Student: The target is a holo-[acyl-carrier-protein] synthase from an unclassified Candidatus Melainabacteria, perhaps one domain of it.
Target sequence: MIENFFIGTDIECIKRFETIKPDDKFSEKVYTNIELEYCFKKQYPAQHLAVRFAAKEAIIKALSASGVLQVNYTDIEIRNDKNNIPTAKVNTNIMKSYKIKISLSHCEDKAIAFVLLEKVE
The binder is a 68-residue minibinder.
Starting binder sequence: QDEESQLEQLERLMEQAARQAAREAKEDDIEIDEEELAKAFEAFARRVFSSEEAIERFKRVVERVLNQ

Predicted structure:
Amino acid sequence: MIENFFIGTDIECIKRFETIKPDDKFSEKVYTNIELEYCFKKQYPAQHLAVRFAAKEAIIKALSASGVLQVNYTDIEIRNDKNNIPTAKVNTNIMKSYKIKISLSHCEDKAIAFVLLEKVE
Amino acid sequence: QDEESQLEQLERLMEQAARQAAREAKEDDIEIDEEELAKAFEAFARRVFSSEEAIERFKRVVERVLNQ
């Protein structure tokens, strides 16, 4: 059976991100400069940091399911488009063969990310 | 039919995603309200599908998984 779709999911506790600083080793490993600027301008950065980490985890899982390995967190950049909808860019040549859709949500204390990866052609 | 086959594949993947999300929450000692998880899955389905019929079908799959 041909698999054209791959899904990734991740759930993170927002409290875990309340002590993250923009110059931490964790931040350097996980977030791009654009993401750090966006998140730390918010009144409560933790939920924005958590949902972006969850998105990257979900993307890596979806890519792994499709056979794409060795993707660094900073190869992935989460931005909002002009309609304020979250989108992901993955800085690898393999992504020319894929379309990616993400859905980012949070409730009171959890951040949730879902990713659909569609192999094109 | 290629469309029906793709819908069946996506339904299985959505079910797998729901089970994986529930499992990961348990493994990390993350308690999550099942209603909040279902709402997050509905938001995801609306990002993926434009048909309200397809969205409602996947909502029922998720509800079935979370009620097990």
What is this protein, and what does the binder's site on it look like?

Tutor: It is the enzyme that attaches the phosphopantetheine arm to acyl carrier protein. The site is mostly strands. One runs from the target's Phe5 through Ile7, Thr9, Asp10 and Ile11 to Cys13, and beside it lie Ser103, Lys110, Ile112, Phe114 and Leu116, with Lys61 on a nearby helix. So it is a greasy surface with acids at Asp10 and Glu12 and bases at Lys61, Lys101 and Lys110. The starting binder covers it with helix 1, helix 2 and the loop between them, while its helix 3 makes no listed contact. The structures and the binding effects we discuss all come from a prediction model's view of the interface; none is a measurement.

Student: Begin with D28K, near the end of the binder's helix 1. Does it strengthen the binding of the binder to the target?

Tutor: Yes, it is predicted to strengthen binding, so it becomes the baseline. The old Asp28 has no steady contact with the target. Lys28 forms salt bridges with the target's Asp10 and Glu12, and its side chain hydrogen-bonds to the backbone of Ile11. The likely reason is charge: a positive side chain suits this acidic patch. Elsewhere, the binder's Gln20 gains a hydrogen bond to Thr9, and its Ala21 now packs against Phe114.

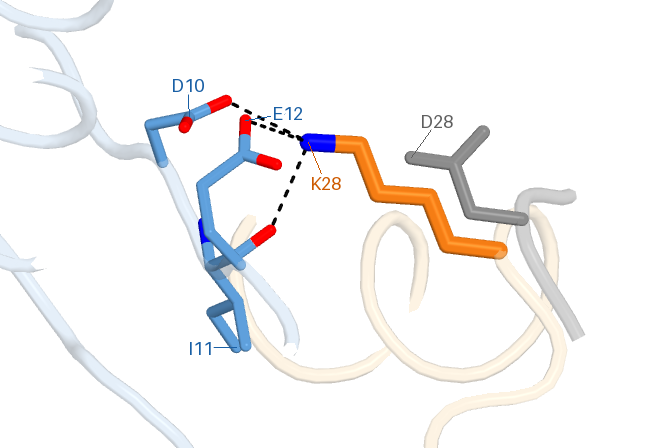
D28K in close-up, with the old side chain in gray, the new one in orange and the target's Asp10, Ile11 and Glu12 in blue. In every panel, a dashed line is a polar contact in that particular model; the text goes by what most predictions agree on, which may be fewer bonds.

Student: Next is S5T/E24M/I30F: two positions on helix 1 and one in the loop. Is it deleterious to binding of the target?

Tutor: Yes, strongly deleterious by prediction, so the D28K design stays the baseline. Glu24 sits uncomfortably near the target's Asp10 but has a salt bridge with Lys61. Met24 gives that up and packs on Thr9, Asp10 and Ile11 instead. Phe30 keeps Ile11 and Lys110 but loses Ile30's contacts with Glu12 and Cys13. Position 5 only grazes Met1 either way. The binder's Lys28 also loses its salt bridge with Glu12, Glu31 its backbone hydrogen bond to Lys110, and Ile32 its packing on Ile112. Losing the charge pair with Lys61 may matter, but the round can't separate the three replacements.

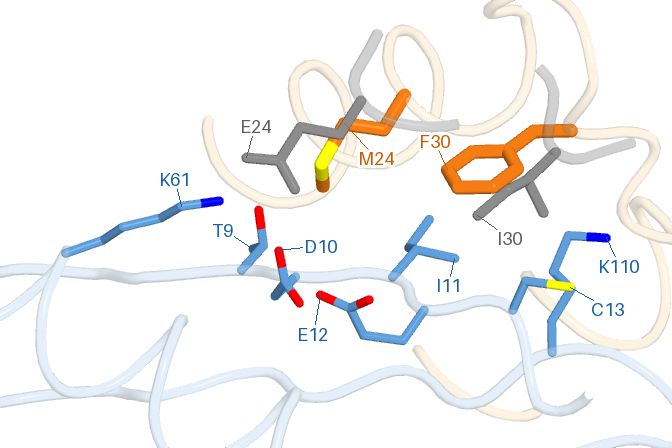
E24M and I30F in close-up, with the target's Thr9, Asp10, Ile11, Glu12, Cys13, Lys61 and Lys110.

Student: Should A17S/K28L/V48E be avoided? That's two helix 1 positions and one on helix 2.

Tutor: Yes, predicted binding drops sharply, and the baseline is unchanged. Before, Ala17 packs on the target's Ile7, Lys28 holds Asp10, Glu12 and the backbone of Ile11, and Val48 packs on Leu116. Afterwards the model can't place any of the three new side chains reliably, so there are no new contacts to interpret. A plausible reading is that Leu28 discards the charge pairing while Glu48 puts a charge beside greasy Leu116. How the blame divides is unknown.

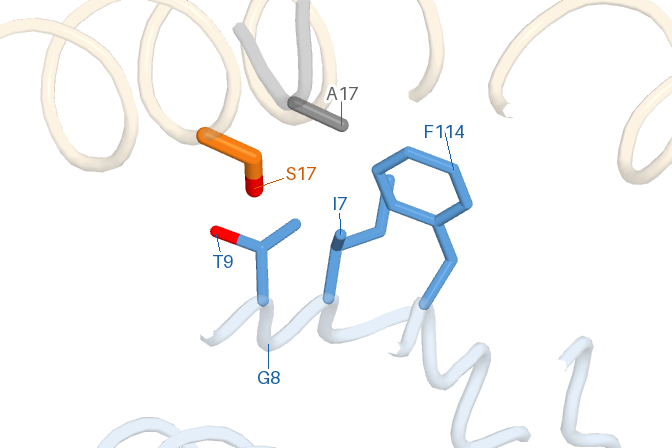
A17S in close-up, with the target's Ile7, Gly8, Thr9 and Phe114.

Student: What's L10F/A22L/V48I likely to do to binding? Positions 10 and 22 are on helix 1, and 48 is on helix 2.

Tutor: Likely enhance it, according to the prediction, and the triple replacement becomes the baseline. Leu10 packs on the target's Phe5 and Leu116, and Phe10 keeps Phe5 but not Leu116 in this model. Ile48 still packs on Leu116, as Val48 did. Position 22 has no steady contact before or after. Nearby, the binder's Arg47 now packs on Lys101 despite the like charge, and loses its backbone hydrogen bond to that residue. These mixed contacts don't clearly explain the gain, and no single replacement can claim it.

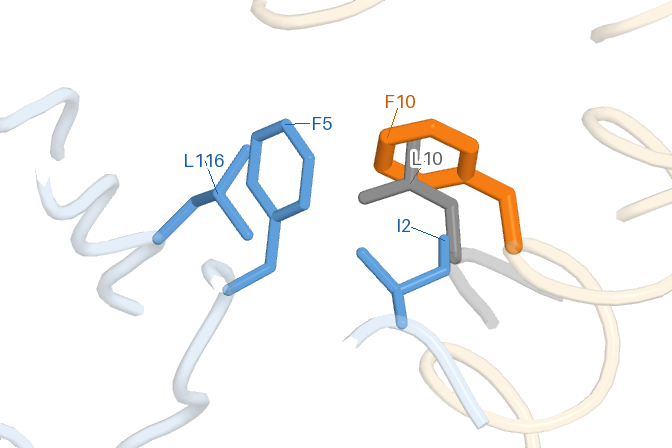
L10F in close-up, with the target's Ile2, Phe5 and Leu116.

Student: Give me a call on A25I, on helix 1: keep, cut, or indifferent?

Tutor: Keep; binding is predicted to improve, and this is the new baseline. Ala25 only brushes the target's Ile11, whereas Ile25 packs on it properly. More greasy surface against a greasy neighbor is the probable benefit. It comes despite losses elsewhere: the binder's Ile30 no longer packs on Glu12, and its Glu36 gives up a salt bridge with Lys110.

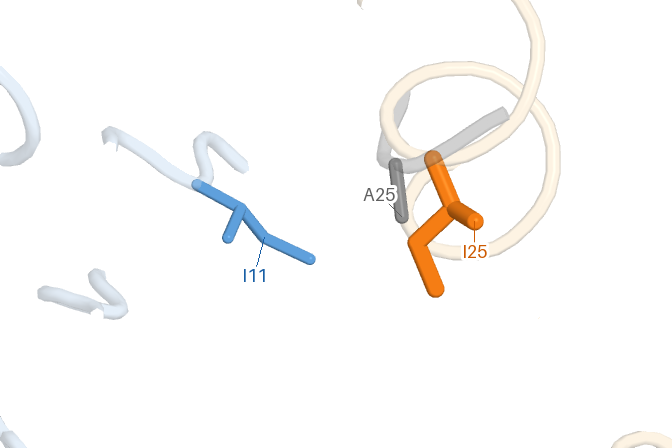
A25I in close-up, with the target's Ile11.

Student: Now three aromatic positions, F10V/F41W/F44W, the first on helix 1 and the others on helix 2. Does this strengthen binding?

Tutor: No, binding is predicted to get much weaker, so A25I remains in the baseline and these are dropped. Phe10 has the target's Phe5 and Leu116, now both in contact, and Phe41 has Phe114. Phe44 packs on Ile7, Ser103, Phe114, Val115 and Leu116, and its backbone hydrogen-bonds to Ser103. None of the replacements is placed with confidence. Perhaps valine is too small and tryptophan too large for these spots, but the round doesn't show which change hurts.

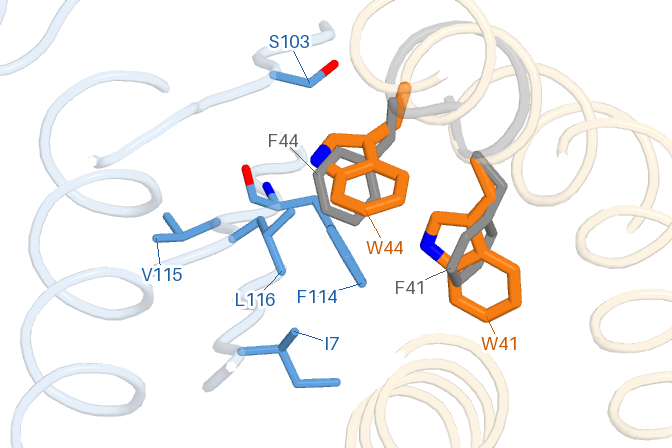
F41W and F44W in close-up, with the target's Ile7, Ser103, Phe114, Val115 and Leu116.

Student: Is Q20W, in the middle of helix 1, deleterious to binding?

Tutor: Yes, severely so by prediction, and the baseline stands. Gln20 packs on the target's Thr9 and hydrogen-bonds to it, including from its side chain to Thr9's backbone. Trp20 packs on Thr9 and Lys61, but those hydrogen bonds are gone. The binder's Arg47 also stops packing on Lys101. As this is a single replacement, it suggests that polar pairing with Thr9 is worth more here than extra aromatic surface.

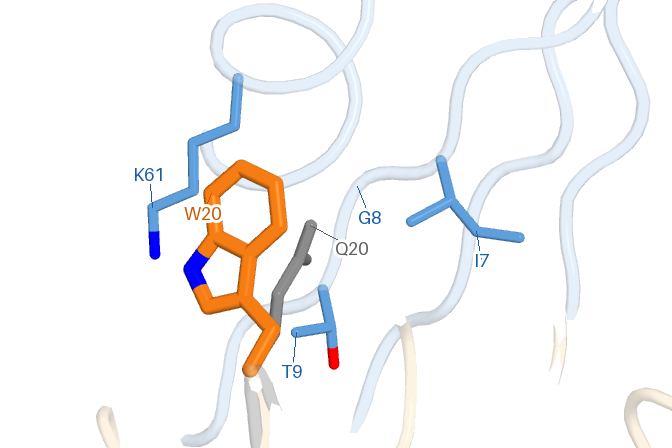
Q20W in close-up, with the target's Ile7, Gly8, Thr9 and Lys61.

Student: Should F10Y/A21G/K59L be avoided? Two are on helix 1 and the third is on helix 3.

Tutor: Yes, predicted binding drops, though less drastically, and the baseline holds. Tyr10 keeps the target's Phe5 but loses Leu116. Position 21 merely skims Thr9 and Ile11 with either residue, and position 59 has no steady contact. Elsewhere, the binder's Glu24 gains packing on Asp10 and its Leu13 loses Ile2. Tyrosine's polar hydroxyl may be unwelcome in such a greasy spot, but the other two replacements could contribute.

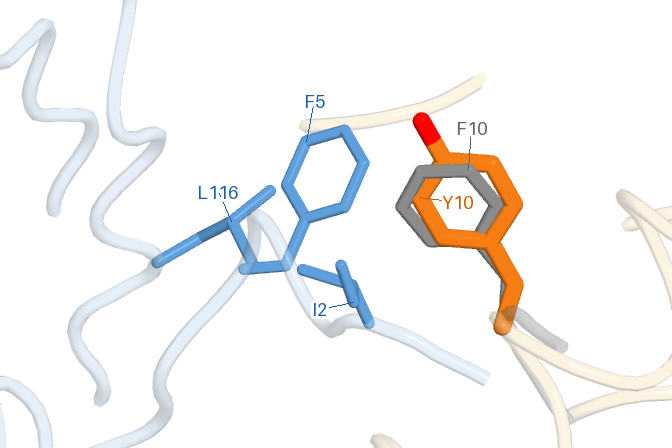
F10Y in close-up, with the target's Ile2, Phe5 and Leu116.

Student: What's I55V, on helix 3, likely to do to binding?

Tutor: Likely nothing; the prediction is about level, and the baseline keeps Ile55. Neither side chain has a steady contact with the target, and the two are alike in character, so a flat result is unsurprising.

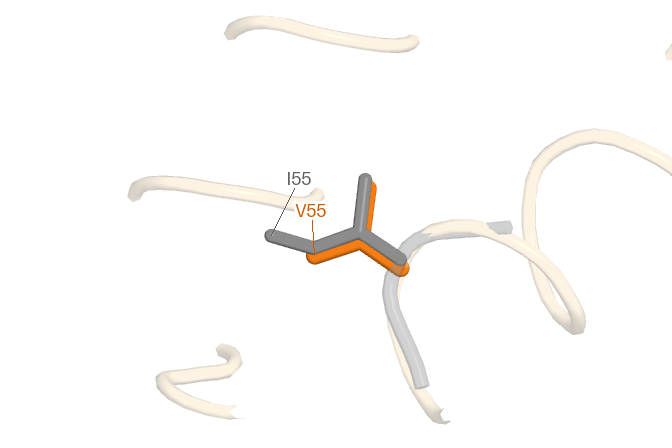
I55V in close-up, with no target residue near enough to be drawn.

Student: Give me a call on Q20R/E24F/F41W, two helix 1 positions and one on helix 2: keep, cut, or indifferent?

Tutor: Cut; binding is predicted to worsen greatly, and the baseline is untouched. Gln20 has its hydrogen bonds with the target's Thr9, Glu24 its salt bridge with Lys61, and Phe41 its packing on Phe114. No new side chain finds a dependable position. Phe24 certainly can't offer Lys61 a charge partner, which may be part of the trouble, but the three effects are tangled together.

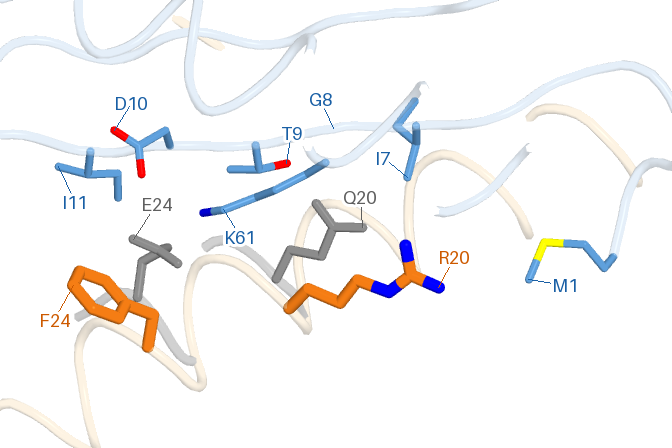
Q20R and E24F laid onto the earlier design's pose, with the target's Met1, Ile7, Gly8, Thr9, Asp10, Ile11 and Lys61.

Student: Does N67S, near the end of helix 3, strengthen binding?

Tutor: No, binding is predicted to stay about the same, so Asn67 stays in the baseline. Neither residue contacts the target steadily, and swapping one small polar side chain for another changes little there.

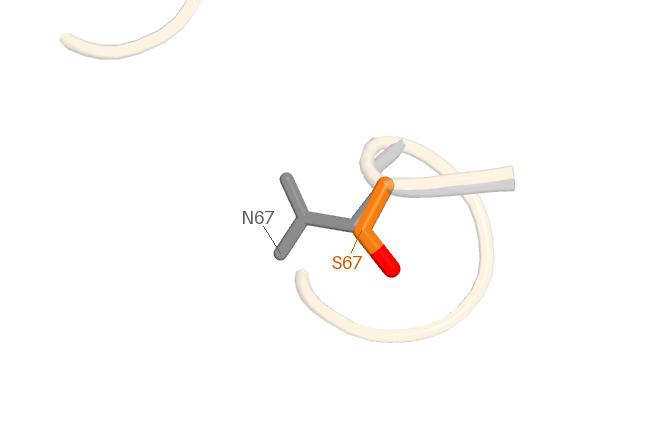
N67S in close-up, with no target residue near enough to be drawn.

Student: Is M14F/K26A/E56R deleterious? Positions 14 and 26 are on helix 1, and 56 is on helix 3.

Tutor: No; it is predicted to be advantageous, and the trio joins the baseline. Yet none of these positions has a steady contact with the target, before or after. Met14 packs on Ile7 in the starting design, but not in the baseline being changed here. The contacts therefore don't explain the gain, and it can't be assigned to any one replacement.

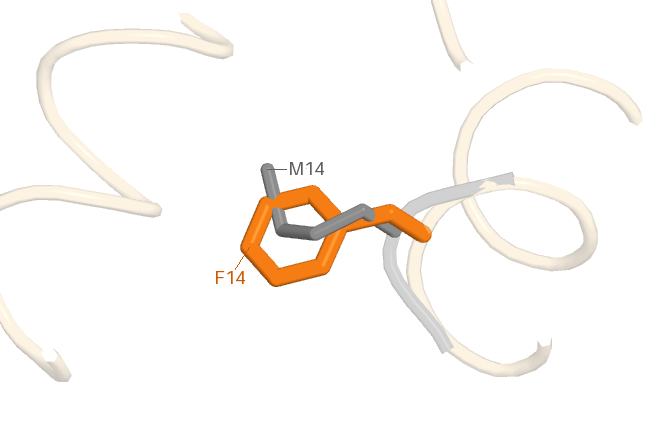
M14F in close-up, with no target residue near enough to be drawn.

Student: Should F44G, on helix 2, be avoided?

Tutor: Yes, predicted binding falls steeply, and the baseline keeps Phe44. That residue packs on the target's Ile7, Ser103, Phe114, Val115 and Leu116, while Gly44 just grazes Ser103 and Phe114 and loses the backbone hydrogen bond to Ser103. The binder's Phe41 gains Thr9 and its Ile48 gains Phe114, but Gln20, Glu24 and Arg47 lose packing on Thr9, Ile11 and Ile85. With only one residue changed, the missing aromatic side chain is the likely cause.

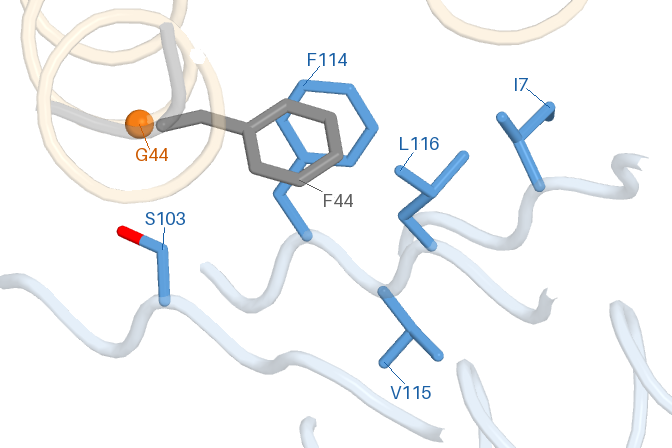
F44G in close-up, with the target's Ile7, Ser103, Phe114, Val115 and Leu116.

Student: What's L37Y, also on helix 2, likely to do to binding?

Tutor: Likely diminish it, and by a lot, so the baseline retains Leu37. Leu37 has only marginal contact with the target's Ile11 and Ile112, while Tyr37 packs on Ile11 and Phe114. The binder's Phe10, Phe14 and Ile32 even gain packing on Ile2, Ile7 and Ile11. But Phe10 loses Leu116, Gln16 loses Ile7, and Gln20's side chain loses its hydrogen bond to Thr9's backbone. Possibly the bulkier tyrosine disturbs its neighbors; more contact isn't automatically better.

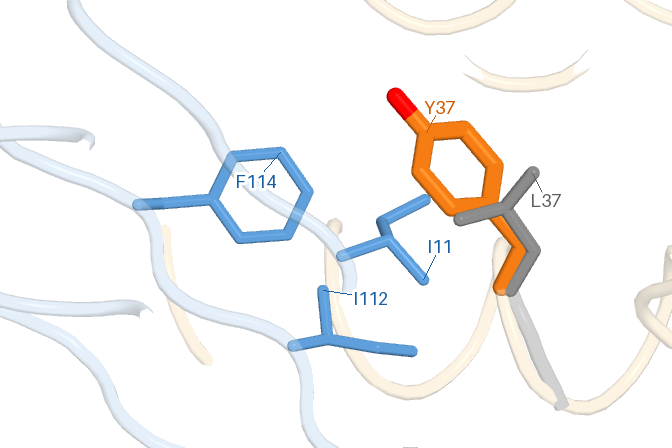
L37Y in close-up, with the target's Ile11, Ile112 and Phe114.

Student: Give me a call on A17N/F41L/F44L, one helix 1 position and two on helix 2: keep, cut, or indifferent?

Tutor: Cut; binding is predicted to worsen badly, and the baseline doesn't move. Ala17 packs on the target's Ile7 and Phe114, and its backbone hydrogen-bonds to Thr9. Phe41 and Phe44 supply the aromatic packing around Phe114. All three replacements lack a trustworthy placement. Asparagine brings polarity to a greasy spot and leucine lacks an aromatic ring, so either could contribute, but the round can't tell them apart.

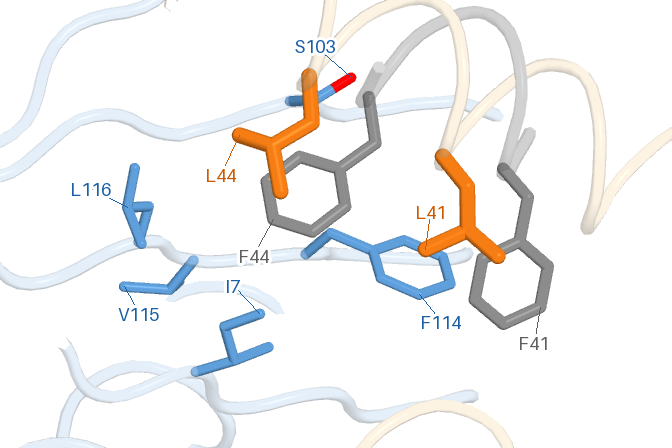
F41L and F44L in close-up, with the target's Ile7, Ser103, Phe114, Val115 and Leu116.

Student: And Q16K/Q20R/L37E, two on helix 1 and one on helix 2: does it strengthen binding?

Tutor: No, binding is predicted to get far weaker, and the baseline stays. Gln16 packs on the target's Ile7, Gln20 hydrogen-bonds with Thr9, and Leu37 lightly touches Ile11 and Ile112. The new side chains can't be placed reliably. Glu37 would bring a charge towards two greasy isoleucines, a possible fault, though not one this round isolates.

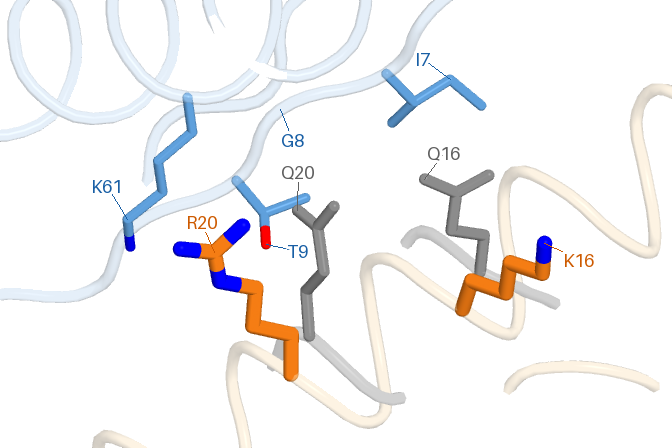
Q16K and Q20R in close-up, with the target's Ile7, Gly8, Thr9 and Lys61.

Student: Which design comes out on top overall?

Tutor: The one carrying D28K, L10F/A22L/V48I, A25I and M14F/K26A/E56R. It is predicted to bind far better than the starting design, with a confidently modelled interface, though whether it really binds is unknown.
Final binder sequence: QDEESQLEQFERLFEQAARQALREIAEKDIEIDEEELAKAFEAFARRIFSSEEAIRRFKRVVERVLNQ

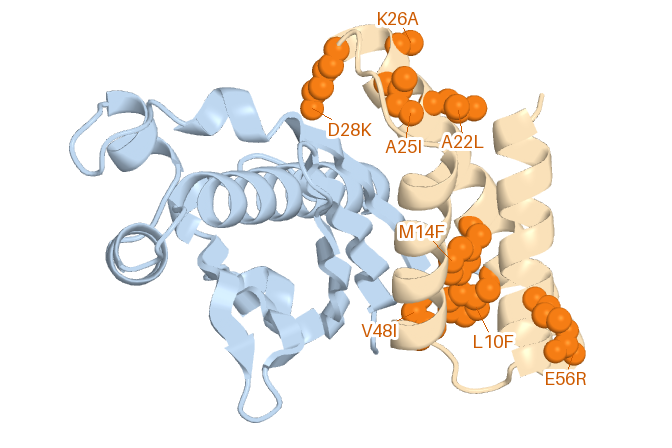
The whole final complex, with the target in pale blue, the binder in pale orange and the side chains that differ from the start as orange spheres.

Student: So what does this target want from a binder?

Tutor: The predictions favor a greasy core framed by well-chosen polar contacts. At binder position 44, keep phenylalanine against the target's Ile7, Phe114 and Leu116: glycine alone is very costly, and tryptophan and leucine appear only in failing combinations. Phenylalanine also looks right at 41 and 10, though the evidence there comes from joint replacements. Position 25 wants a greasy side chain such as isoleucine on Ile11, and 48 a greasy one on Leu116.

At 28, favor lysine for Asp10 and Glu12. At 20, favor glutamine for Thr9: tryptophan fails alone, and arginine fails in company. Glutamate at 24 seems worth keeping for Lys61, and small alanine at 17 beside Ile7, but again those alternatives were never tried alone. Leave leucine at 37, where tyrosine alone does harm despite adding contacts.

Avoid trading a matched hydrogen bond or salt bridge for mere bulk, and avoid placing charge against the greasy strands. Helix 3 looks more forgiving, since mild replacements at 55 and 67 change little.